The target is a carrier domain-containing protein from Alphaproteobacteria.

Target sequence: MASDKGEAEITAWCVAHLAKGLRRPAEKIDPQAKFTRLGVDSAMAVYLVAELEEWLGRELAPELAFEYPTIATLARHLAGEPD

Starting antibody Fv, numbered sequentially along each chain: VH: QVQLVQSGAEVKKPGSSVKVSCKASGGTLSVVIIGWVRQAPGQGLEWVGSVDADDGTTNYARKFQGRVTITADKSSNIAYMELTSLRFEDTAVYYCARALKSFSILAPGTPSGTPRVWGQGTTVTVSS VL: QSALTQPPSASGSPGQSVTISCTGTYNDPEGYGGVSWYQQHAGKVPKLMIFETSIRPSGVPDRFSGSKSGNTASLTVSGLQAEDEADYYCSSYDLSLREEVFGGGTKLTVL

Computed backbone of the complex, before any changes:
């Protein structure tokens, strides 16, 4: 399969990525909080999906972070939905 | 994959109320914005209001304020729009939609989003 | 009158490009209430063509593009095809109304 990443692994990746982008400790990145509450803007959201696409090695719809607006929901979707 | 199925057509008298349901399948309504848009015969699209299914926060077009109530029940995966004191000009197709979340910093707490997945529409006819 | 002004009609021949304008958006360049565009064929539900001013959702052909300059957003349809004949609506969050608003719609005719 192109990617075997599970929900927990994708969650941890997104937390680390946003912690760096927001210049915030990883423990302050609540996976249940909406991206907007975390201070993610639309450019960051598009960039997050683009980086996930590269990391997962699969094509991703650019609207995913807008459709699944928390790390938890995005990660669950990506782990449960094959291409 | 997510699909929205709305309740059936309604014929109503002026002054009465209608409650339209919108059931999601293939995905949850949790953490999403559900919008309601109507279209009168031969007319354009008109926003009615939205609800954040996560916390129940609503925003209604001022034209409908006081007459519309929009809710979402996360446990049943059903959203509702109730419109009261119906008038002839309320005759329209009413759409529910699962929206892409808005990321604007100008109104971060507002249940704002861009309809992406549309229900099939519910025709409400107000006739005497 | 809608807070978003669109021309009532537009037309082009197959293979040409057509641009539909949407004026009066109060979009912050940094993002909230970015402009969206919907295509609606007669008797059908609307389809999202562009969101956040310029992002094409999955399933939309790349001949559809969106842009914004000042208070005017534009939808451009290049390589015009017969199936592009439809009504097109812009939409945005209006800060002064504190509402989502739609433009009045543009009927695109393919000659």
């Amino acid at each position: 399969m192109a990617s075997d990443k599970g929900e927990a692994e994708i969650t941890a990746w997104c937390v680390a990525h946003l912690a760096k982008g927001l210049r915030r400790p990883a423990e302050k990145i609540d996976p249940q909080a909406k991206f907007t509450r975390l201070g993610v803007d639309s450019a960051m959201a598009v960039y997050l999906v683009a980086e996930l696409e590269e990391w997962l090695g699969r094509e991703l719809a650019p609207e995913l972070a807008f459709e699944y607006p928390t790390i938890a929901t995005l990660a669950r979707h990506l782990a449960g939905e094959p291409d | 994959q997510v699909q929205l199925v709305q309740s059936g057509a309604e014929v109503k008298k002026p002054g009465s109320s209608v409650k339209v349901s919108c059931k999601a399948s293939g995905g949850t309504l949790s953490v999403v914005i559900i919008g309601w848009v109507r279209q009168a015969p031969g007319q354009g699209l008109e926003w009615v209001g939205s609800v954040d299914a996560d916390d129940g926060t609503t925003n209604y077009a001022r034209k409908f304020q006081g007459r519309v109530t929009i809710t979402a029940d996360k446990s049943s995966n059903i959203a509702y729009m109730e419109l009261t004191s119906l008038r002839f000009e309320d005759t329209a197709v009413y759409y529910c939609a699962r929206a892409l979340k808005s990321f604007s910093i100008l109104a971060p707490g507002t249940p704002s989003g861009t309809p992406r997945v549309w229900g099939q529409g519910t025709t409400v006819t107000v006739s005497s | 009158q809608s807070a978003l002004t669109q021309p009532p009609s537009a037309s082009g021949s197959p293979g040409q490009s057509v641009t539909i304008s949407c004026t009066g958006t109060y979009n912050d360049p940094e993002g909230y209430g970015g402009v969206s565009w919907y295509q609606q064929h007669a008797g059908k539900v609307p389809k999202l063509m562009i969101f956040e001013t310029s992002i094409r959702p999955s399933g939309v052909p790349d001949r559809f593009s969106g842009s914004k300059s000042g208070n005017t957003a534009s939808l451009t349809v290049s390589g015009l095809q017969a199936e592009d004949e439809a009504d097109y609506y812009c939409s945005s969050y209006d800060l002064s109304l504190r509402e989502e608003v739609f433009g009045g719609g543009t009927k695109l005719t393919v000659l």

All structures and binding outcomes here are computed predictions rather than measurements.

## Mutant 1

Q: VH Phe103 lies against target Phe35, Thr36, Val40, Asp41, Ser42, Ala45 and Phe66. VL Glu52 touches target Phe66, and VL Arg56 grazes target Pro62. Does changing VH phenylalanine 103 to tyrosine, VL glutamate 52 to serine and VL arginine 56 to lysine tighten or loosen the modelled complex?

A: It loosens it, leaving no reliable pose. No single edit can be blamed, and the starting design remains the baseline.

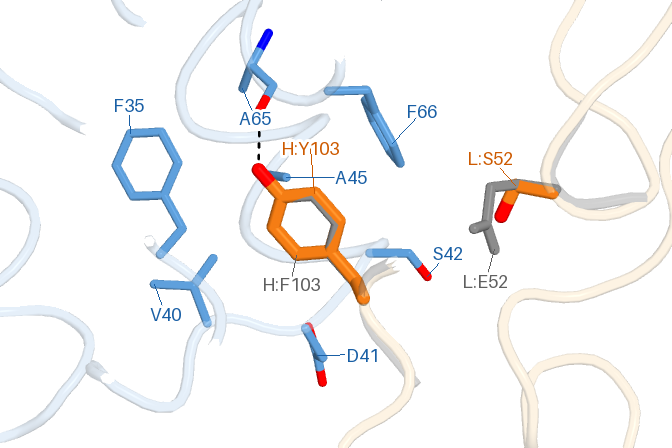
VH Phe103 to tyrosine and VL Glu52 to serine near target Phe35, Ser42 and Phe66, with old side chains gray, new ones orange and target residues blue. Each close-up shows one of several predicted models, with close polar atoms joined by dashes; the discussion ignores those that don't recur across predictions.

## Mutant 2

Q: VL Glu52, in CDR-L2, rests on target Phe66. Is the VL glutamate 52 to tyrosine mutant a stronger predicted binder?

A: No, far weaker, and its placement is uncertain. The ring may be too bulky here.

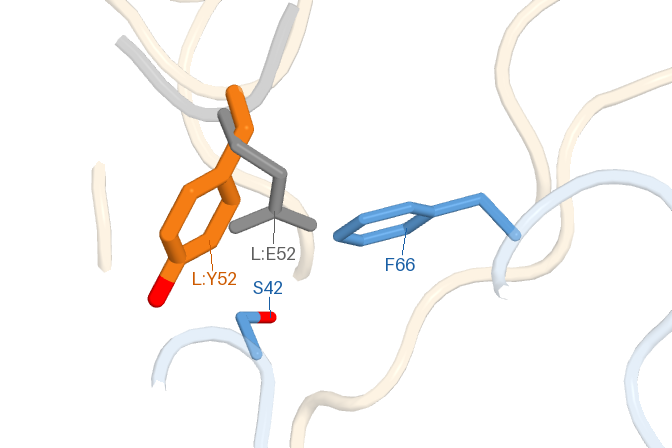
VL Glu52 to tyrosine near target Ser42 and Phe66.

## Mutant 3

Q: VL Ser58 hydrogen-bonds to target Glu63 through both backbone and side chain. Does VL serine 58 to arginine retain, exceed or fall short of the baseline's predicted binding?

A: It roughly retains it, so the baseline stands. Arginine loses the side-chain bond to target Glu63 but touches Ala61 and bonds to the backbone of Glu59, apparently an even trade.

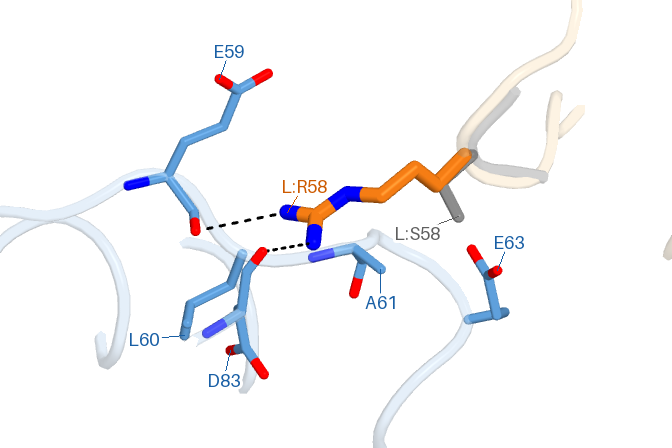
VL Ser58 to arginine near target Glu59, Ala61 and Glu63.

## Mutant 4

Q: VH Phe103, in CDR-H3, sits among target Phe35, Val40, Ala45, Phe66 and their neighbours. Is VH phenylalanine 103 to methionine expected to keep, gain or lose binding?

A: It is likely to gain, and becomes the baseline. Methionine keeps the other contacts but releases target Val40 and Ala45. VL Ile55 shifts from target Pro62 to Phe66, and VL Ser58 reaches target Ala61. A flexible hydrophobic chain may fit this pocket better than a rigid ring.

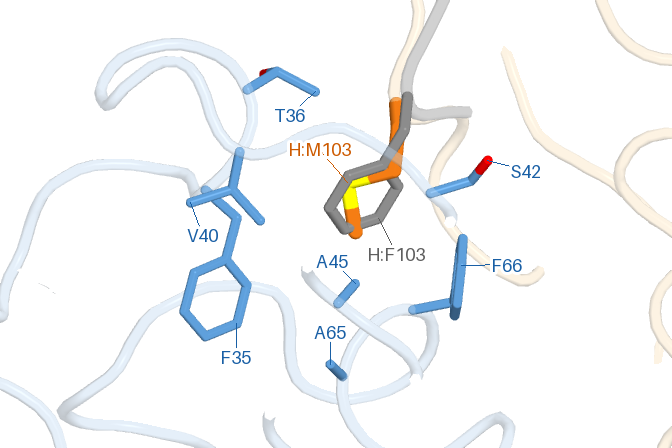
VH Phe103 to methionine near target Phe35, Thr36 and Phe66.

## Mutant 5

Q: VL Ser58 now touches target Ala61 as well as bonding to Glu63. Would skipping VL serine 58 to arginine on this baseline mean missing a better predicted binder?

A: No, it comes out about the same, and serine stays. Arginine again swaps a bond to target Glu63 for one to the backbone of Glu59.

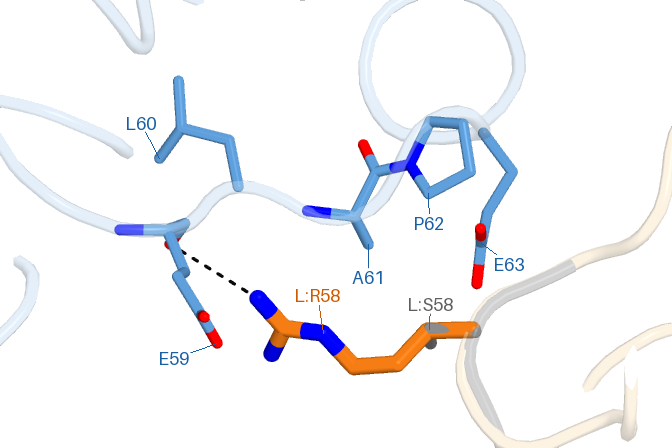
VL Ser58 to arginine near target Glu59, Ala61 and Glu63.

## Mutant 6

Q: VH Leu100 nestles against target Glu63, Phe66 and Glu67. In the model, does VH leucine 100 to histidine tighten or loosen the complex?

A: It loosens it greatly, and no dependable pose emerges. A polar ring probably cannot replace leucine's hydrophobic fit against target Phe66.

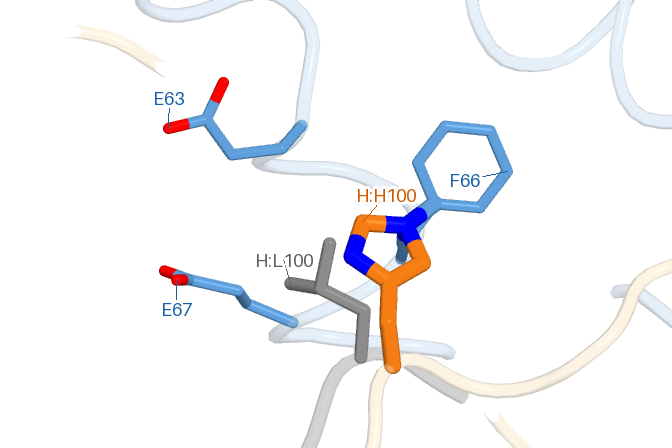
VH Leu100 to histidine near target Glu63, Phe66 and Glu67.

## Mutant 7

Q: VH Val32 brushes target Glu67, while VL Gly34 makes no lasting contact. Do VH valine 32 to glycine and VL glycine 34 to tyrosine give a stronger predicted binder?

A: Yes, stronger, and both enter the baseline. Neither position gains a contact, though VH Val31 now reaches target Tyr68. The benefit may come indirectly from loop shape, and cannot be assigned to either edit.

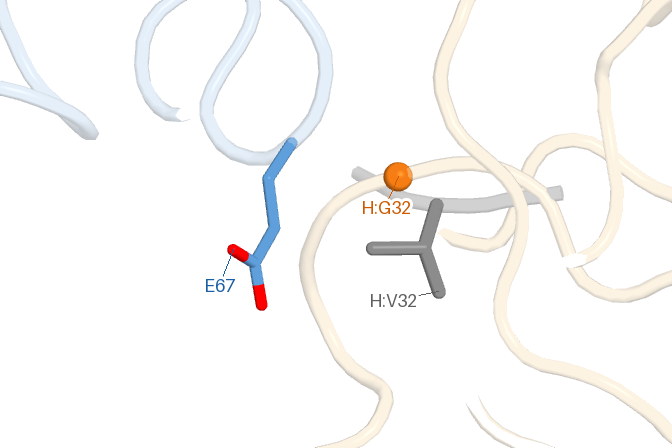
VH Val32 to glycine near target Glu67.

## Mutant 8

Q: VH Met103 touches target Phe35, Thr36, Asp41, Ser42, Ala45 and Phe66. Does reverting VH methionine 103 to phenylalanine retain, exceed or fall short of the baseline's predicted binding?

A: It falls short. The ring adds target Val40, but VL Ile55 loses target Val46. Fit seems to matter more than touching extra residues.

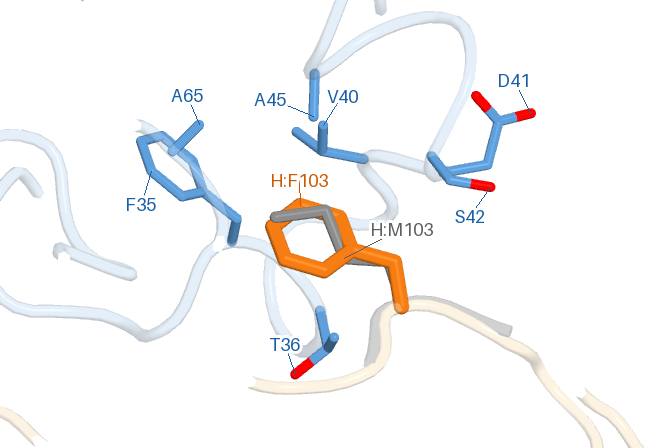
VH Met103 to phenylalanine near target Phe35, Val40 and Ala45.

## Mutant 9

Q: VH Asp52 forms a salt bridge with target Lys34, VL Glu52 touches target Ser42 and Phe66, and VL Pro57 skims target Glu63. Should we expect VH aspartate 52 to tryptophan, VL glutamate 52 to histidine and VL proline 57 to lysine to keep, gain or lose binding?

A: A large loss is likely, with no trustworthy pose. Removing the salt bridge or crowding target Phe66 could contribute, but the edits cannot be separated.

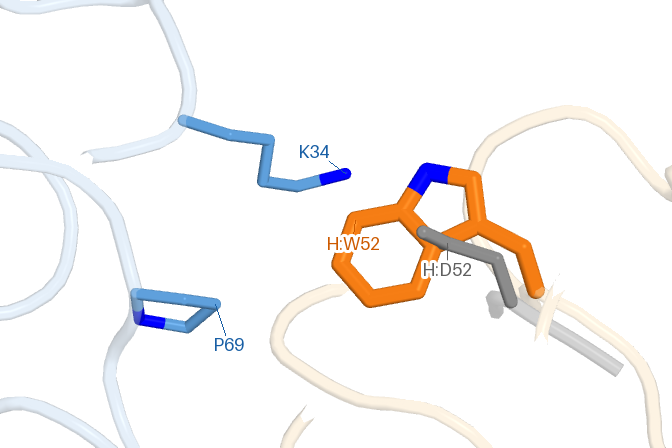
VH Asp52 to tryptophan near target Lys34 and Pro69, overlaid on the baseline's pose.

## Mutant 10

Q: VH Met103 occupies the pocket lined by target Phe35, Ala45 and Phe66. Would leaving out VH methionine 103 to lysine mean missing a better predicted binder?

A: No, modelled binding declines sharply and the pose is unresolved. Lysine is similarly flexible, but burying its charge is probably costly.

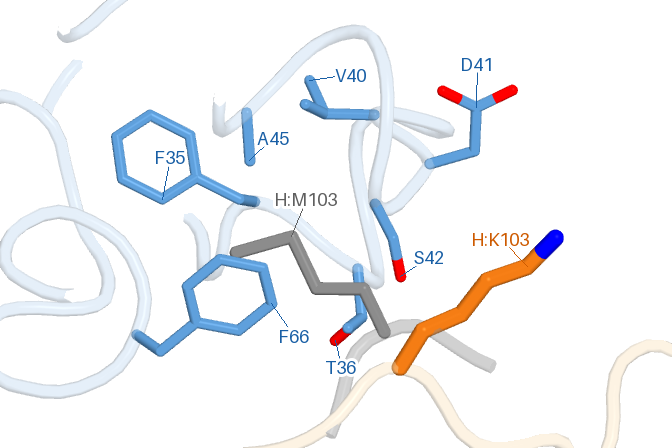
VH Met103 to lysine near target Phe35, Ala45 and Phe66.

## Mutant 11

Q: VH Lys101 touches target Lys34 and Pro69, and shares a backbone hydrogen bond with target Phe66. Does VH lysine 101 to tyrosine tighten or loosen the computed complex?

A: It tightens it and is carried forward. The contacts are unchanged, but tyrosine may cover target Pro69 better while removing repulsion from target Lys34.

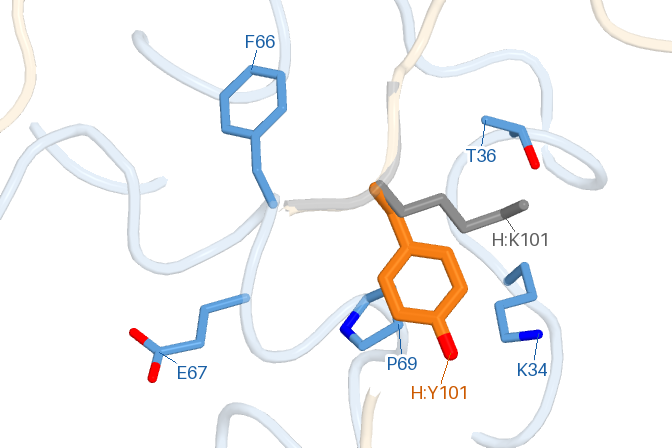
VH Lys101 to tyrosine near target Lys34, Phe66 and Pro69.

## Mutant 12

Q: VH Leu106 and Ala107 have no stable contacts, and VL Ile55 touches target Val46 and Phe66. Do VH leucine 106 to aspartate, VH alanine 107 to proline and VL isoleucine 55 to valine make a stronger predicted binder?

A: Yes, and all three join the baseline. VH Asp106 touches target Thr36 and takes over the salt bridge to target Lys34 from VH Asp52. VH Met103 trades packing for a backbone hydrogen bond to target Thr36. VL Val55 keeps only target Val46, and VH Pro107 stays clear of the target. The new charge pair may help, but no mutant isolates it.

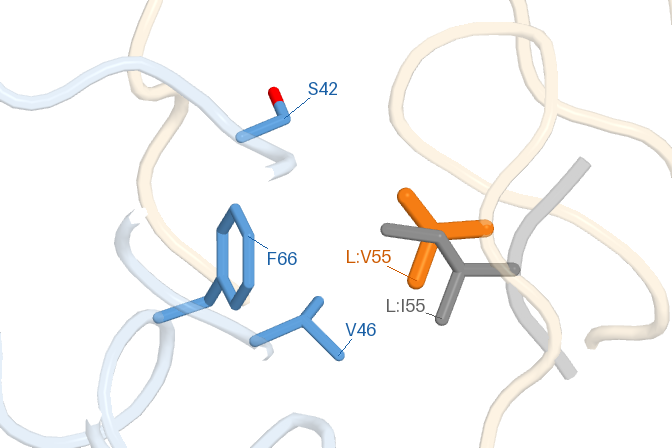
VL Ile55 to valine near target Val46 and Phe66.

## Mutant 13

Q: VH Arg98 and Arg116 form salt bridges with target Glu67 and Glu63, respectively. With VH arginine 98 to tyrosine and VH arginine 116 to lysine, does predicted binding match, exceed or fall short of the baseline?

A: It falls short. VH Tyr98 loses contact, VH Lys116 bridges both glutamates, and VL Ser58 loses its side-chain bond to target Glu63. One positive charge may serve this acidic patch less well than two.

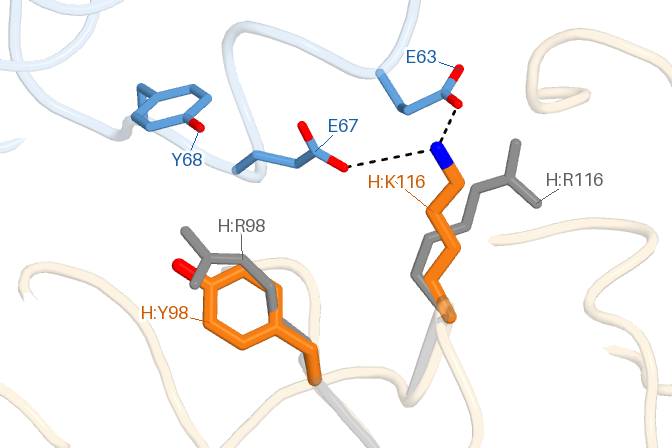
VH Arg98 to tyrosine and VH Arg116 to lysine near target Glu63 and Glu67.

## Mutant 14

Q: VL Glu52 now hydrogen-bonds to target Ser42 and lies against Phe66. Is VL glutamate 52 to glycine expected to keep, gain or lose binding?

A: It is likely to lose heavily. Glycine holds neither contact, VL Val55 leaves target Val46, and target Lys34 switches from VH Asp106 back to VH Asp52. Glutamate's reach and polar tip may help seat the whole interface.

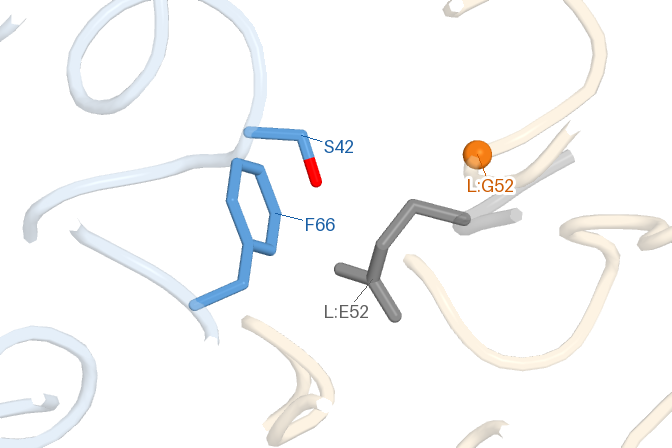
VL Glu52 to glycine near target Ser42 and Phe66.

## Mutant 15

Q: VH Met103's contacts include target Phe35, Ala45, Ala65 and Phe66. Would passing over VH methionine 103 to glutamine mean missing a better predicted binder?

A: No, modelled binding declines. Glutamine bonds to the backbones of target Thr36 and Ala65 but loses Phe35, and VH Asp106 loses packing against target Lys34. Polar bonds apparently cannot compensate for hydrophobic filling.

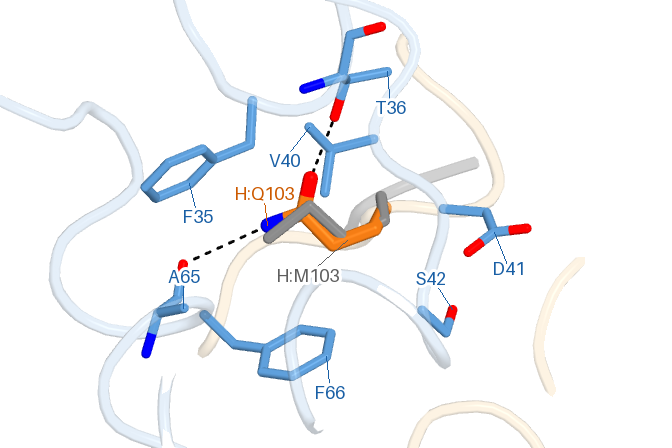
VH Met103 to glutamine near target Phe35, Thr36 and Ala65.

## Mutant 16

Q: VH Ser104 grazes target Thr36, VL framework residue Phe51 touches target Glu63 and Phe66, and VL Val55 meets target Val46. Does changing VH serine 104 to arginine, VL phenylalanine 51 to leucine and VL valine 55 to alanine tighten or loosen the modelled complex?

A: It loosens it. Arginine adds no contact, leucine keeps both partners, and alanine scarcely reaches target Val46. VL Tyr34 gains target Ser42, but VH Asp106 loses target Lys34 and VH Val31 loses target Thr73. Smaller VL side chains may let the binder shift.

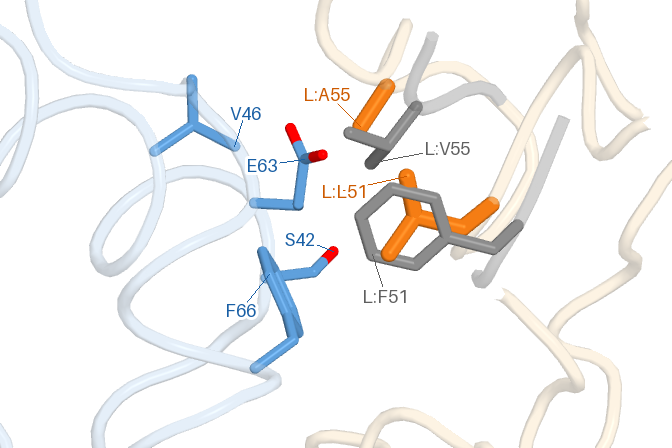
VL Phe51 to leucine and VL Val55 to alanine near target Val46, Glu63 and Phe66.

## Mutant 17

Q: VH Arg98 pairs with target Glu67, VH Pro108 has no persistent contact, and VL Phe51 touches target Glu63 and Phe66. Do VH arginine 98 to histidine, VH proline 108 to arginine and VL phenylalanine 51 to leucine give a stronger predicted binder?

A: No, a weaker one. Histidine touches target Glu67 without a salt bridge, leucine keeps only target Phe66, and VH Arg108 finds no partner. The missing bridge is a plausible cause, though untested alone.

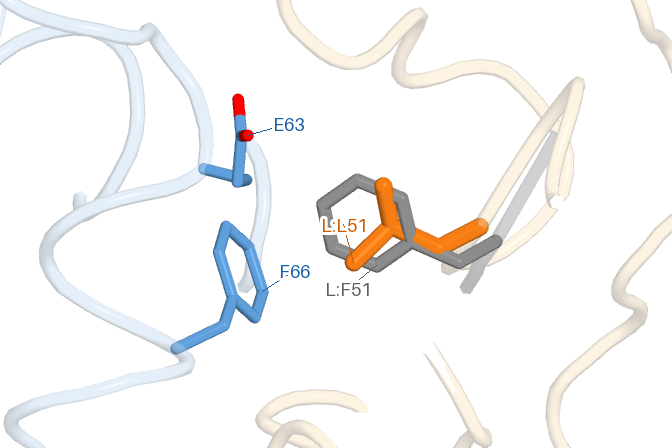
VL Phe51 to leucine near target Glu63 and Phe66.

## What the target wants

Mutant 12 is the best overall, with a confidently modelled interface and far better predicted binding than the start. It carries VH Gly32, Tyr101, Met103, Asp106 and Pro107, plus VL Tyr34 and Val55.

Final design: VH: QVQLVQSGAEVKKPGSSVKVSCKASGGTLSVGIIGWVRQAPGQGLEWVGSVDADDGTTNYARKFQGRVTITADKSSNIAYMELTSLRFEDTAVYYCARALYSMSIDPPGTPSGTPRVWGQGTTVTVSS VL: QSALTQPPSASGSPGQSVTISCTGTYNDPEGYGYVSWYQQHAGKVPKLMIFETSVRPSGVPDRFSGSKSGNTASLTVSGLQAEDEADYYCSSYDLSLREEVFGGGTKLTVL

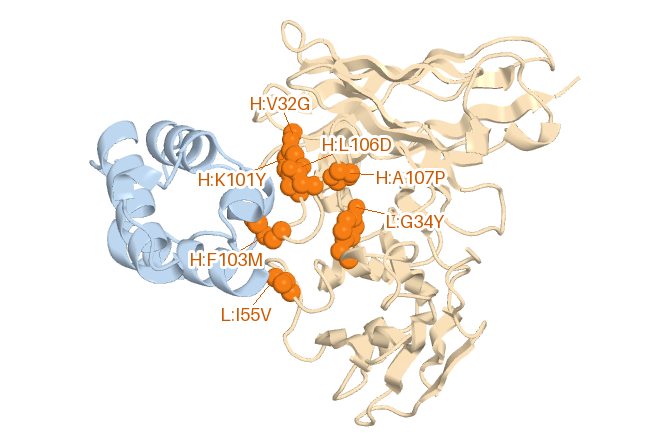
The final complex, with the target pale blue, the binder pale orange and side chains differing from the start as orange spheres.

The predictions favor surrounding target Phe66 with VH Leu100, Tyr101 and Met103 and VL Phe51 and Glu52. VH 103 does best with a flexible hydrophobic chain, VH 101 with an aromatic rather than lysine, and VL 52 with glutamate reaching target Ser42.

Around this core, they favor complementary charges: VH Arg98 and Arg116 for target Glu67 and Glu63, and VH Asp106 for target Lys34. They also favor enough hydrophobic bulk at VL 55 to reach target Val46, although these preferences come from combined edits. VL 58 accepts serine or arginine.

The models argue against lysine, glutamine or phenylalanine at VH 103, histidine at VH 100, and tyrosine or glycine at VL 52.